Edits to a minibinder against MraZ

The target was the division/cell wall cluster transcriptional repressor MraZ from Sphingomonadales.

Target sequence: MSGDIIFSGNGICVADGKGRFALPLDMRKAVKASSGENRLCLTIHTQLPCAIGFGLSHKQWLESQVLEMERAARDRGESFDAEAEREARFADMEDLNFDDGGRFIMPPDIRDMMGITDAIVFVGTSRHIQMWDPQSLLDSEGRSPRVRHAVQRFLAERAAGGGK

Starting binder sequence: PSILERFREVLRQFRAEIEARNFERAKELYQEGNRLKEAFEEKIENGEASEEEIAEFEALDDEHFDLFQAYAKAKNRAEQ

Co-folded model of the target and the binder:
């Protein structure tokens, strides 16, 4: 039950005057259900130019997936470097806390690496939440047409609102 | 005392308990702050708060967030 938390939907957030971003309501509820508290686990996506977030139960699920990968490889008579897989998944994780309004501070190094300035696009993809700079999302391939449309509208609205 | 007076006092105590490293007590104060925040947000929703009160509330809410971040960092470091 709790290990089956699914992250879905999307949202766009502009940082407040103190550089705080806020998780969309449904995503903050899902993370809280996963973590048992207002704790968000962050890392970077290995393939896409976005950050990813999830809750504490997903860390446990990730470890169970490494064990399953190891078991599957053994069943095929194949070698599997479980330690390398754990490093890839866990070494860069950082936990942070968000308040009841979903507000958090994005770690500066993750912001810089992902090109995030004053806005984050949140995209739920089942096992985690992707966190994108709006323009980086549009520059990449393969995002949902509805998400891309929402981001295009967001950027157009900001440009039409006087560019401030 | 008003909701804002109670919130101000809770934040004062929250800061003190963080500084004293009394993290269990600090957590209780953080959650009391959350309840006062919800109560005041209900007043705003009902049209019962002045613009001056809303401005003060926003400043206290900023402090509540900053203290929460300080609490979380201090607690995490004390555990590891």
């Amino acid at each position: 039950m709790s290990g089956d938390i699914i992250f879905s939907g999307n949202g766009i957030c502009v940082a407040d005057g103190k550089g705080r971003f806020a998780l969309p309501l449904d995503m903050r509820k899902a993370v809280k259900a996963s973590s048992g508290e207002n704790r968000l686990c962050l890392t970077i996506h290995t393939q896409l130019p976005c950050a990813i977030g999830f809750g504490l139960s997903h860390k446990q699920w990730l470890e169970s997936q490494v064990l399953e990968m190891e078991r599957a490889a053994r069943d095929r008579g194949e070698s599997f470097d479980a330690e390398a897989e754990r490093e890839a998944r866990f070494a860069d994780m950082e936990d942070l806390n968000f308040d009841d309004g979903g507000r958090f501070i994005m770690p500066p190094d993750i912001r810089d690496m992902m090109g995030i300035t004053d806005a984050i696009v949140f995209v739920g993809t089942s096992r985690h939440i992707q966190m994108w700079d709006p323009q980086s999302l549009l520059d990449s391939e393969g995002r949902s047409p509805r998400v891309r449309h929402a981001v295009q509208r967001f950027l157009a609205e900001r440009a039409a609102g006087g560019g401030k | 005392p008003s909701i804002l007076e109670r919130f101000r006092e809770v934040l004062r105590q929250f800061r003190a308990e963080i500084e004293a490293r009394n993290f269990e007590r600090a957590k209780e104060l953080y959650q009391e702050g959350n309840r006062l925040k919800e109560a005041f947000e209900e007043k705003i929703e009902n049209g019962e708060a002045s613009e001056e009160e809303i401005a003060e509330f926003e400043a206290l809410d900023d402090e509540h967030f900053d203290l929460f971040q300080a609490y979380a960092k201090a607690k995490n470091r004390a555990e590891q």

All structures and binding changes were computed rather than measured, with each outcome reflecting how a prediction model rated the variant's interface.

Step 1, D62I in the binder's third helix, ranked worse than the starting design, which remained the running best. D62 had formed salt bridges with K18 and R20 in a target loop, and with isoleucine there the binder could not be placed with confidence. Isoleucine has no charge to offer these basic side chains, so losing the acid was the likely cost.

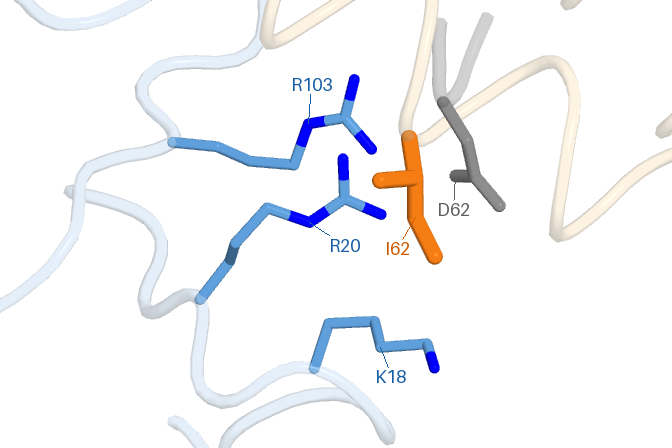
D62I is shown with target K18, R20 and R103, with the old side chain in gray, the new one in orange and the target's residues in blue. Throughout, dashed lines are the polar contacts of just the one model drawn; only those that persist from model to model count as bonds in the text.

Step 2 made F65E, one turn along the same helix, and the modelled interaction got weaker. F65 had rested against target R20, D99, R103, F104 and I105, where its ring could cover both hydrophobic residues and the carbon stems of charged ones. The variant had no reliable pose. Although glutamate might seem a good partner for the arginines, it probably could not replace that broad nonpolar surface, and F65 was retained.

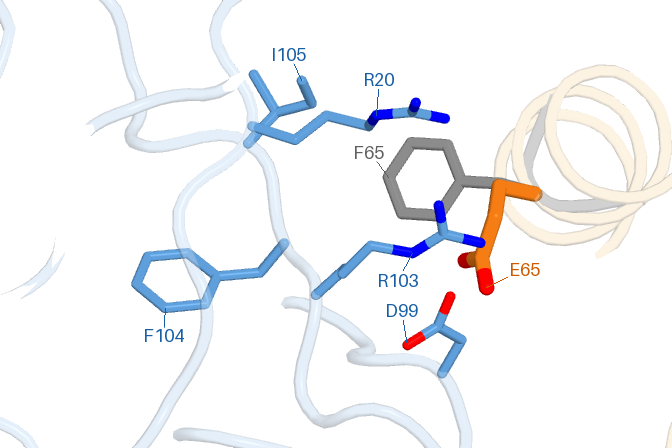
F65E is shown laid onto the earlier design's pose, with target R20, D99, R103, F104 and I105.

In step 3, N76H, near the end of the third helix, scored above the starting design and became the running best. The asparagine had only grazed R39 and N97 on the target's strands, whereas the histidine packed against R39. A flat imidazole ring can lie along an arginine side chain, which may have given this end of the helix a firmer seat.

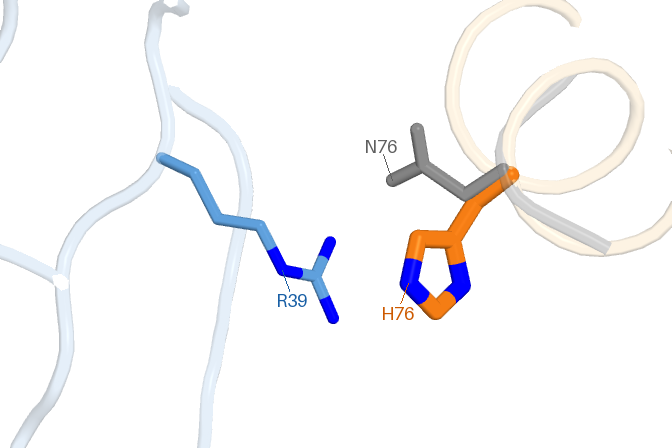
N76H is shown with target R39, with the old binder laid onto the new pose.

Step 4 tried F68K in the third helix, which ranked far worse than the running best and was dropped. F68 had lain against target F98 and D99, and the lysine variant's position on the target was uncertain. Any attraction to target D99 was apparently not enough, perhaps because a flexible, charged side chain is costly to tuck in where a nonpolar one had been.

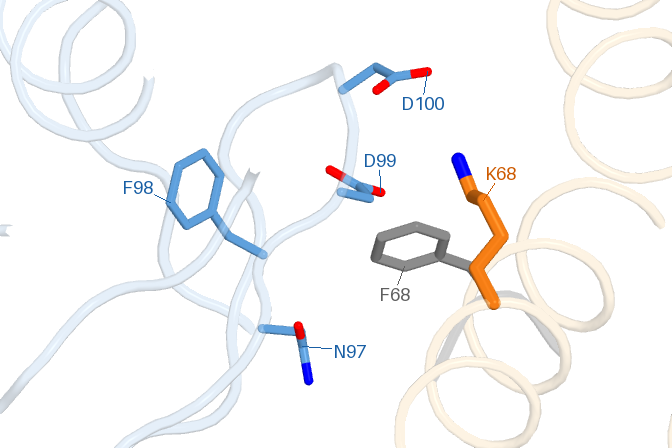
F68K is shown with target N97, F98, D99 and D100.

Step 5, F68L at the same position, was predicted to improve binding greatly and joined N76H in the running best. Leucine kept the contact with target D99 but gave up the one with F98. Meanwhile, on the binder's second helix, Y30 gained a hydrogen bond to target D100, and N34 began to pack against that same aspartate. A smaller side chain that was still nonpolar may have let the second helix settle closer to the target loop, so that the benefit arose away from the edited residue.

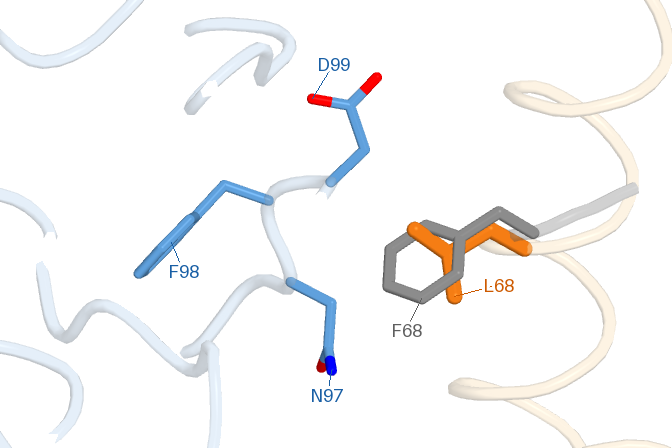
F68L is shown with target N97, F98 and D99.

Step 6 combined two edits in the third helix, E53Q/A70E, and ranked about level with the running best. Neither position made steady contact with the target before or after. Removing an acid at one site and adding one at another left the net charge unchanged and seemed to matter little. Neither edit was kept.

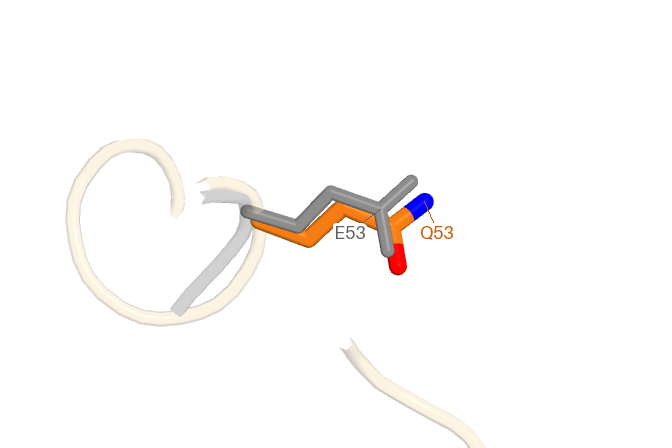
E53Q is shown, with no target residue close enough to be drawn.

In step 7, P1S left the modelled interaction essentially unchanged and was not carried forward. Serine is more flexible and polar than proline, but in this loop at the binder's N-terminus neither residue had a lasting contact with MraZ.

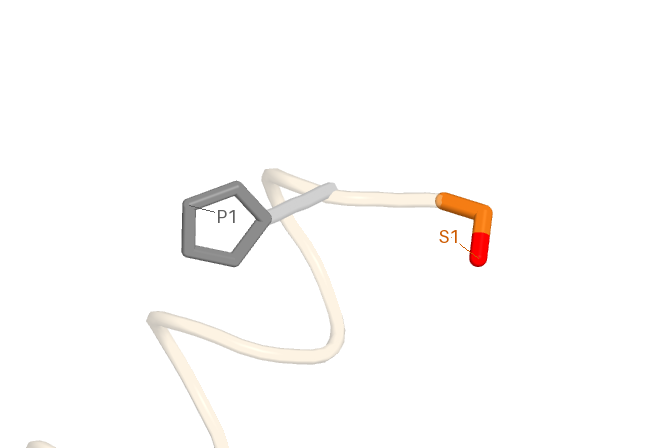
P1S is shown with the old binder laid onto the new pose and no target residue near enough to draw.

Step 8 tested F65N in the third helix, and it scored far below the running best. The ring's packing on target R20, D99, R103, F104 and I105 gave way to a complex that could not be modelled confidently, and the edit was discarded. Since neutral asparagine had now fared badly as well as glutamate, negative charge alone could not explain the losses here. The missing bulk and nonpolar surface were the likelier common cause.

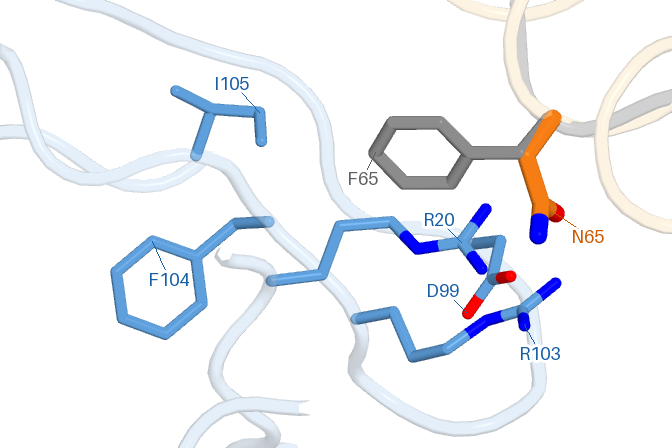
F65N is shown laid onto the earlier design's pose, with target R20, D99, R103, F104 and I105.

With Q69M, also in the third helix, step 9 ranked about the same as the running best. Q69 had made a hydrogen bond to the backbone of target N97, and methionine packed against that residue instead. The new contact may have roughly made up for the old, suggesting that this position can use a long side chain of either polar or nonpolar character. The running best kept Q69.

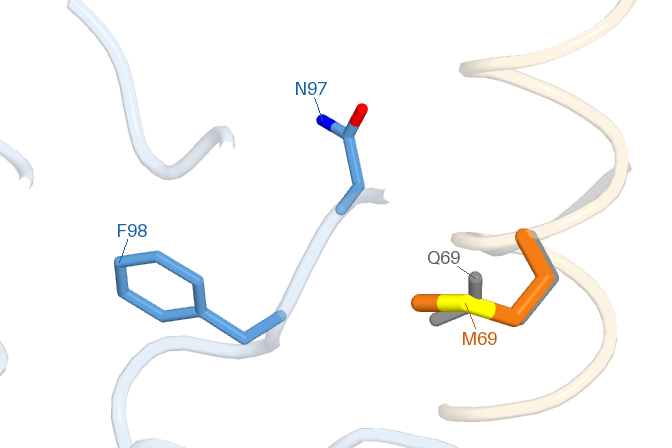
Q69M is shown with target N97 and F98.

Step 10, K43R/S50T, made no appreciable difference to predicted binding and was set aside. Binder position 43, in the second helix, and position 50, in a loop, had no steady target partner in either design. Both edits were also conservative, one keeping a positive charge and the other a small side chain with a hydroxyl group.

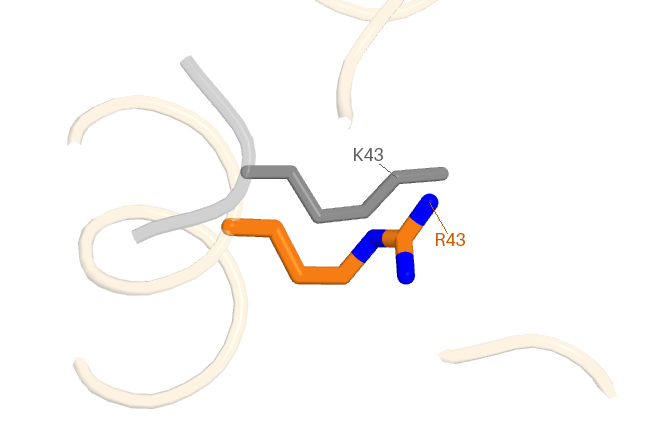
K43R is shown, with no target residue within drawing range.

Step 11 made K27E/S50T, in the second helix and the same loop, and the modelled interaction got stronger. Both edits entered the running best. Neither position touched the target consistently before or after, so the contacts did not explain the gain. S50T had been part of a neutral pair in step 10, which hinted at the charge reversal at position 27, but K27E was never tested alone and the gain could be assigned only to the pair.

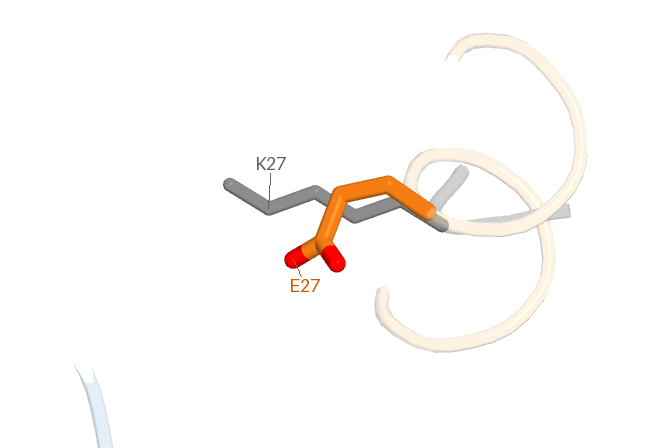
K27E is shown, with no target residue close enough to appear.

In step 12, the third-helix pair D62L/L68K ranked far worse than the running best and was rejected. D62 had packed on target K18 and formed salt bridges with K18 and R20, while L68 had sat against target D99. No dependable pose emerged for the variant. The result agreed with the earlier losses from D62I and F68K, although the share due to each edit could not be separated.

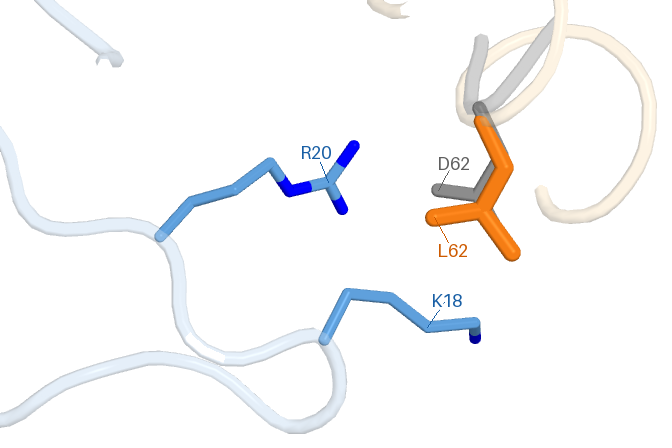
D62L is shown laid onto the earlier design's pose, with target K18 and R20.

Step 13, V10A in the first helix, scored on a par with the running best and was not adopted. Neither valine nor alanine engaged the target steadily, and the modelled complex appeared to tolerate the shorter side chain.

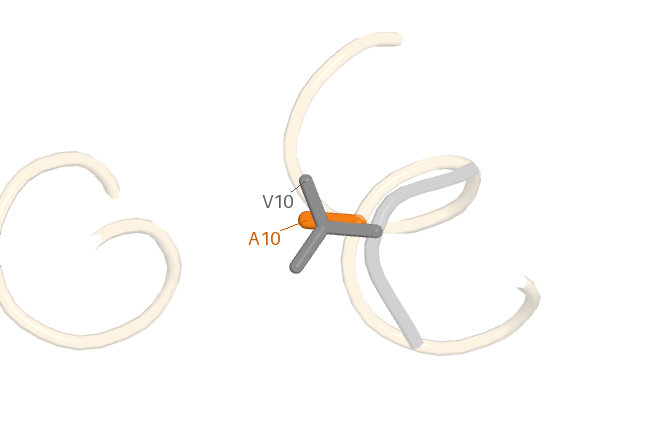
V10A is shown, with no target residue near enough to draw.

Step 14 tried K43R by itself, and the ranking stayed about where it was. As in step 10, this second-helix position formed no stable contact with MraZ as either lysine or arginine. The two basic residues seemed interchangeable here, and K43 stayed.

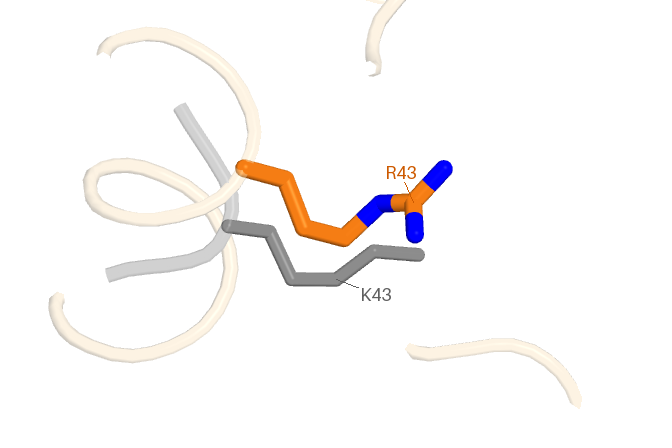
K43R is shown, with no target residue close enough to be drawn.

Step 15 paired edits in the second and third helices, K37Y/H76D, and was predicted to impair binding severely. K37 had sat near the like charge of target R103, and tyrosine made no steady target contact. At position 76, the histidine's packing on target R39 became a salt bridge from aspartate. Removing a repulsion and adding a charge pair both look favorable in isolation, but binder Y30 also lost its hydrogen bond to target D100. That loss, or the loss of the histidine's packing, may have outweighed any electrostatic gain. Neither edit could be blamed alone, and both were dropped.

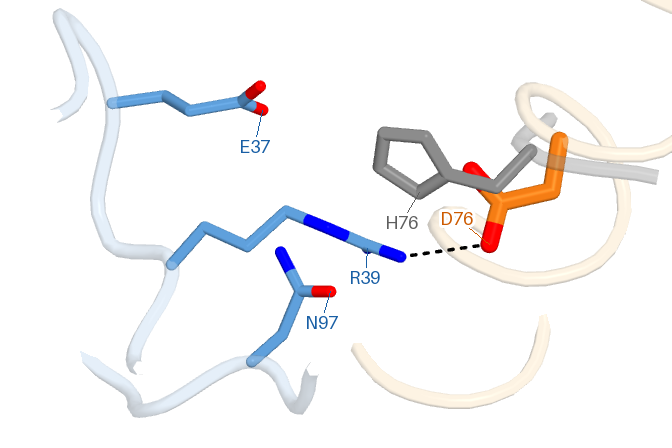
H76D is shown with target E37, R39 and N97.

In step 16, K37G ranked worse, leaving the running best as it was. Glycine removed the positive charge near target R103 and had no steady contact of its own, so the contacts did not account for the decline. Glycine tends to destabilize helices and may have loosened the one carrying binder Y30 and N34. That would not explain the tyrosine variant, which also carried H76D, but neither design that removed K37 showed a net benefit from relieving the apparent repulsion.

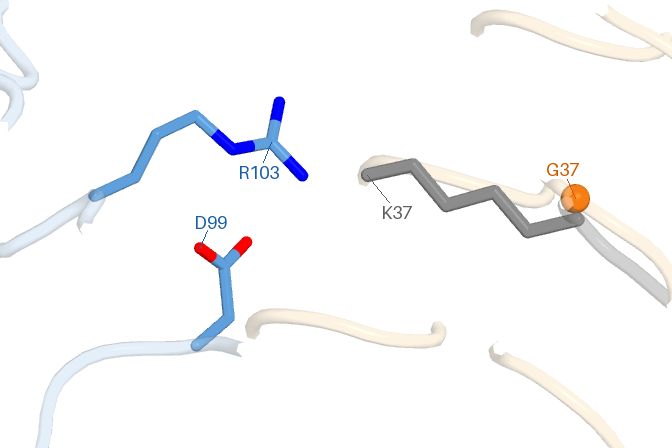
K37G is shown with target D99 and R103.

The best design overall was the one from step 11, carrying K27E/S50T/F68L/N76H. It ranked far better than the start, and its interface was predicted with confidence.

Final binder sequence: PSILERFREVLRQFRAEIEARNFERAEELYQEGNRLKEAFEEKIENGEATEEEIAEFEALDDEHFDLLQAYAKAKHRAEQ

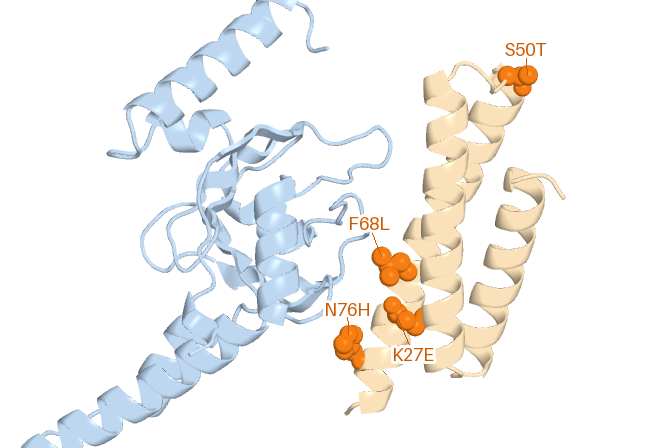
The whole final complex is shown with the target in pale blue, the binder in pale orange and the side chains that differ from the start as orange spheres.

Against MraZ, the predictions favored an interface carried mainly by the binder's third helix. They favored an acid at position 62 facing target K18 and R20, beside the salt bridge from binder D61 to target R103. Position 65 did best with a large nonpolar ring covering target R20, D99 and R103 to I105. At position 68, leucine against target D99 did far better than the bulkier phenylalanine, and at position 76, histidine against target R39 did better than asparagine. Position 69 accepted glutamine or methionine next to target N97, which binder A72 also touched. From the second helix, Y30 and N34 supplied hydrogen bonds to target D100, though they, like D61 and A72, were never edited.

The predictions argued against a hydrophobic replacement for binder D62, a polar or acidic one for F65, lysine at 68, glycine at 37 and the pair K37Y/H76D. Edits away from the interface were neutral apart from K27E/S50T. Overall, the predictions favored keeping the existing salt bridges and refining the packing around them over trading packed side chains for new charges.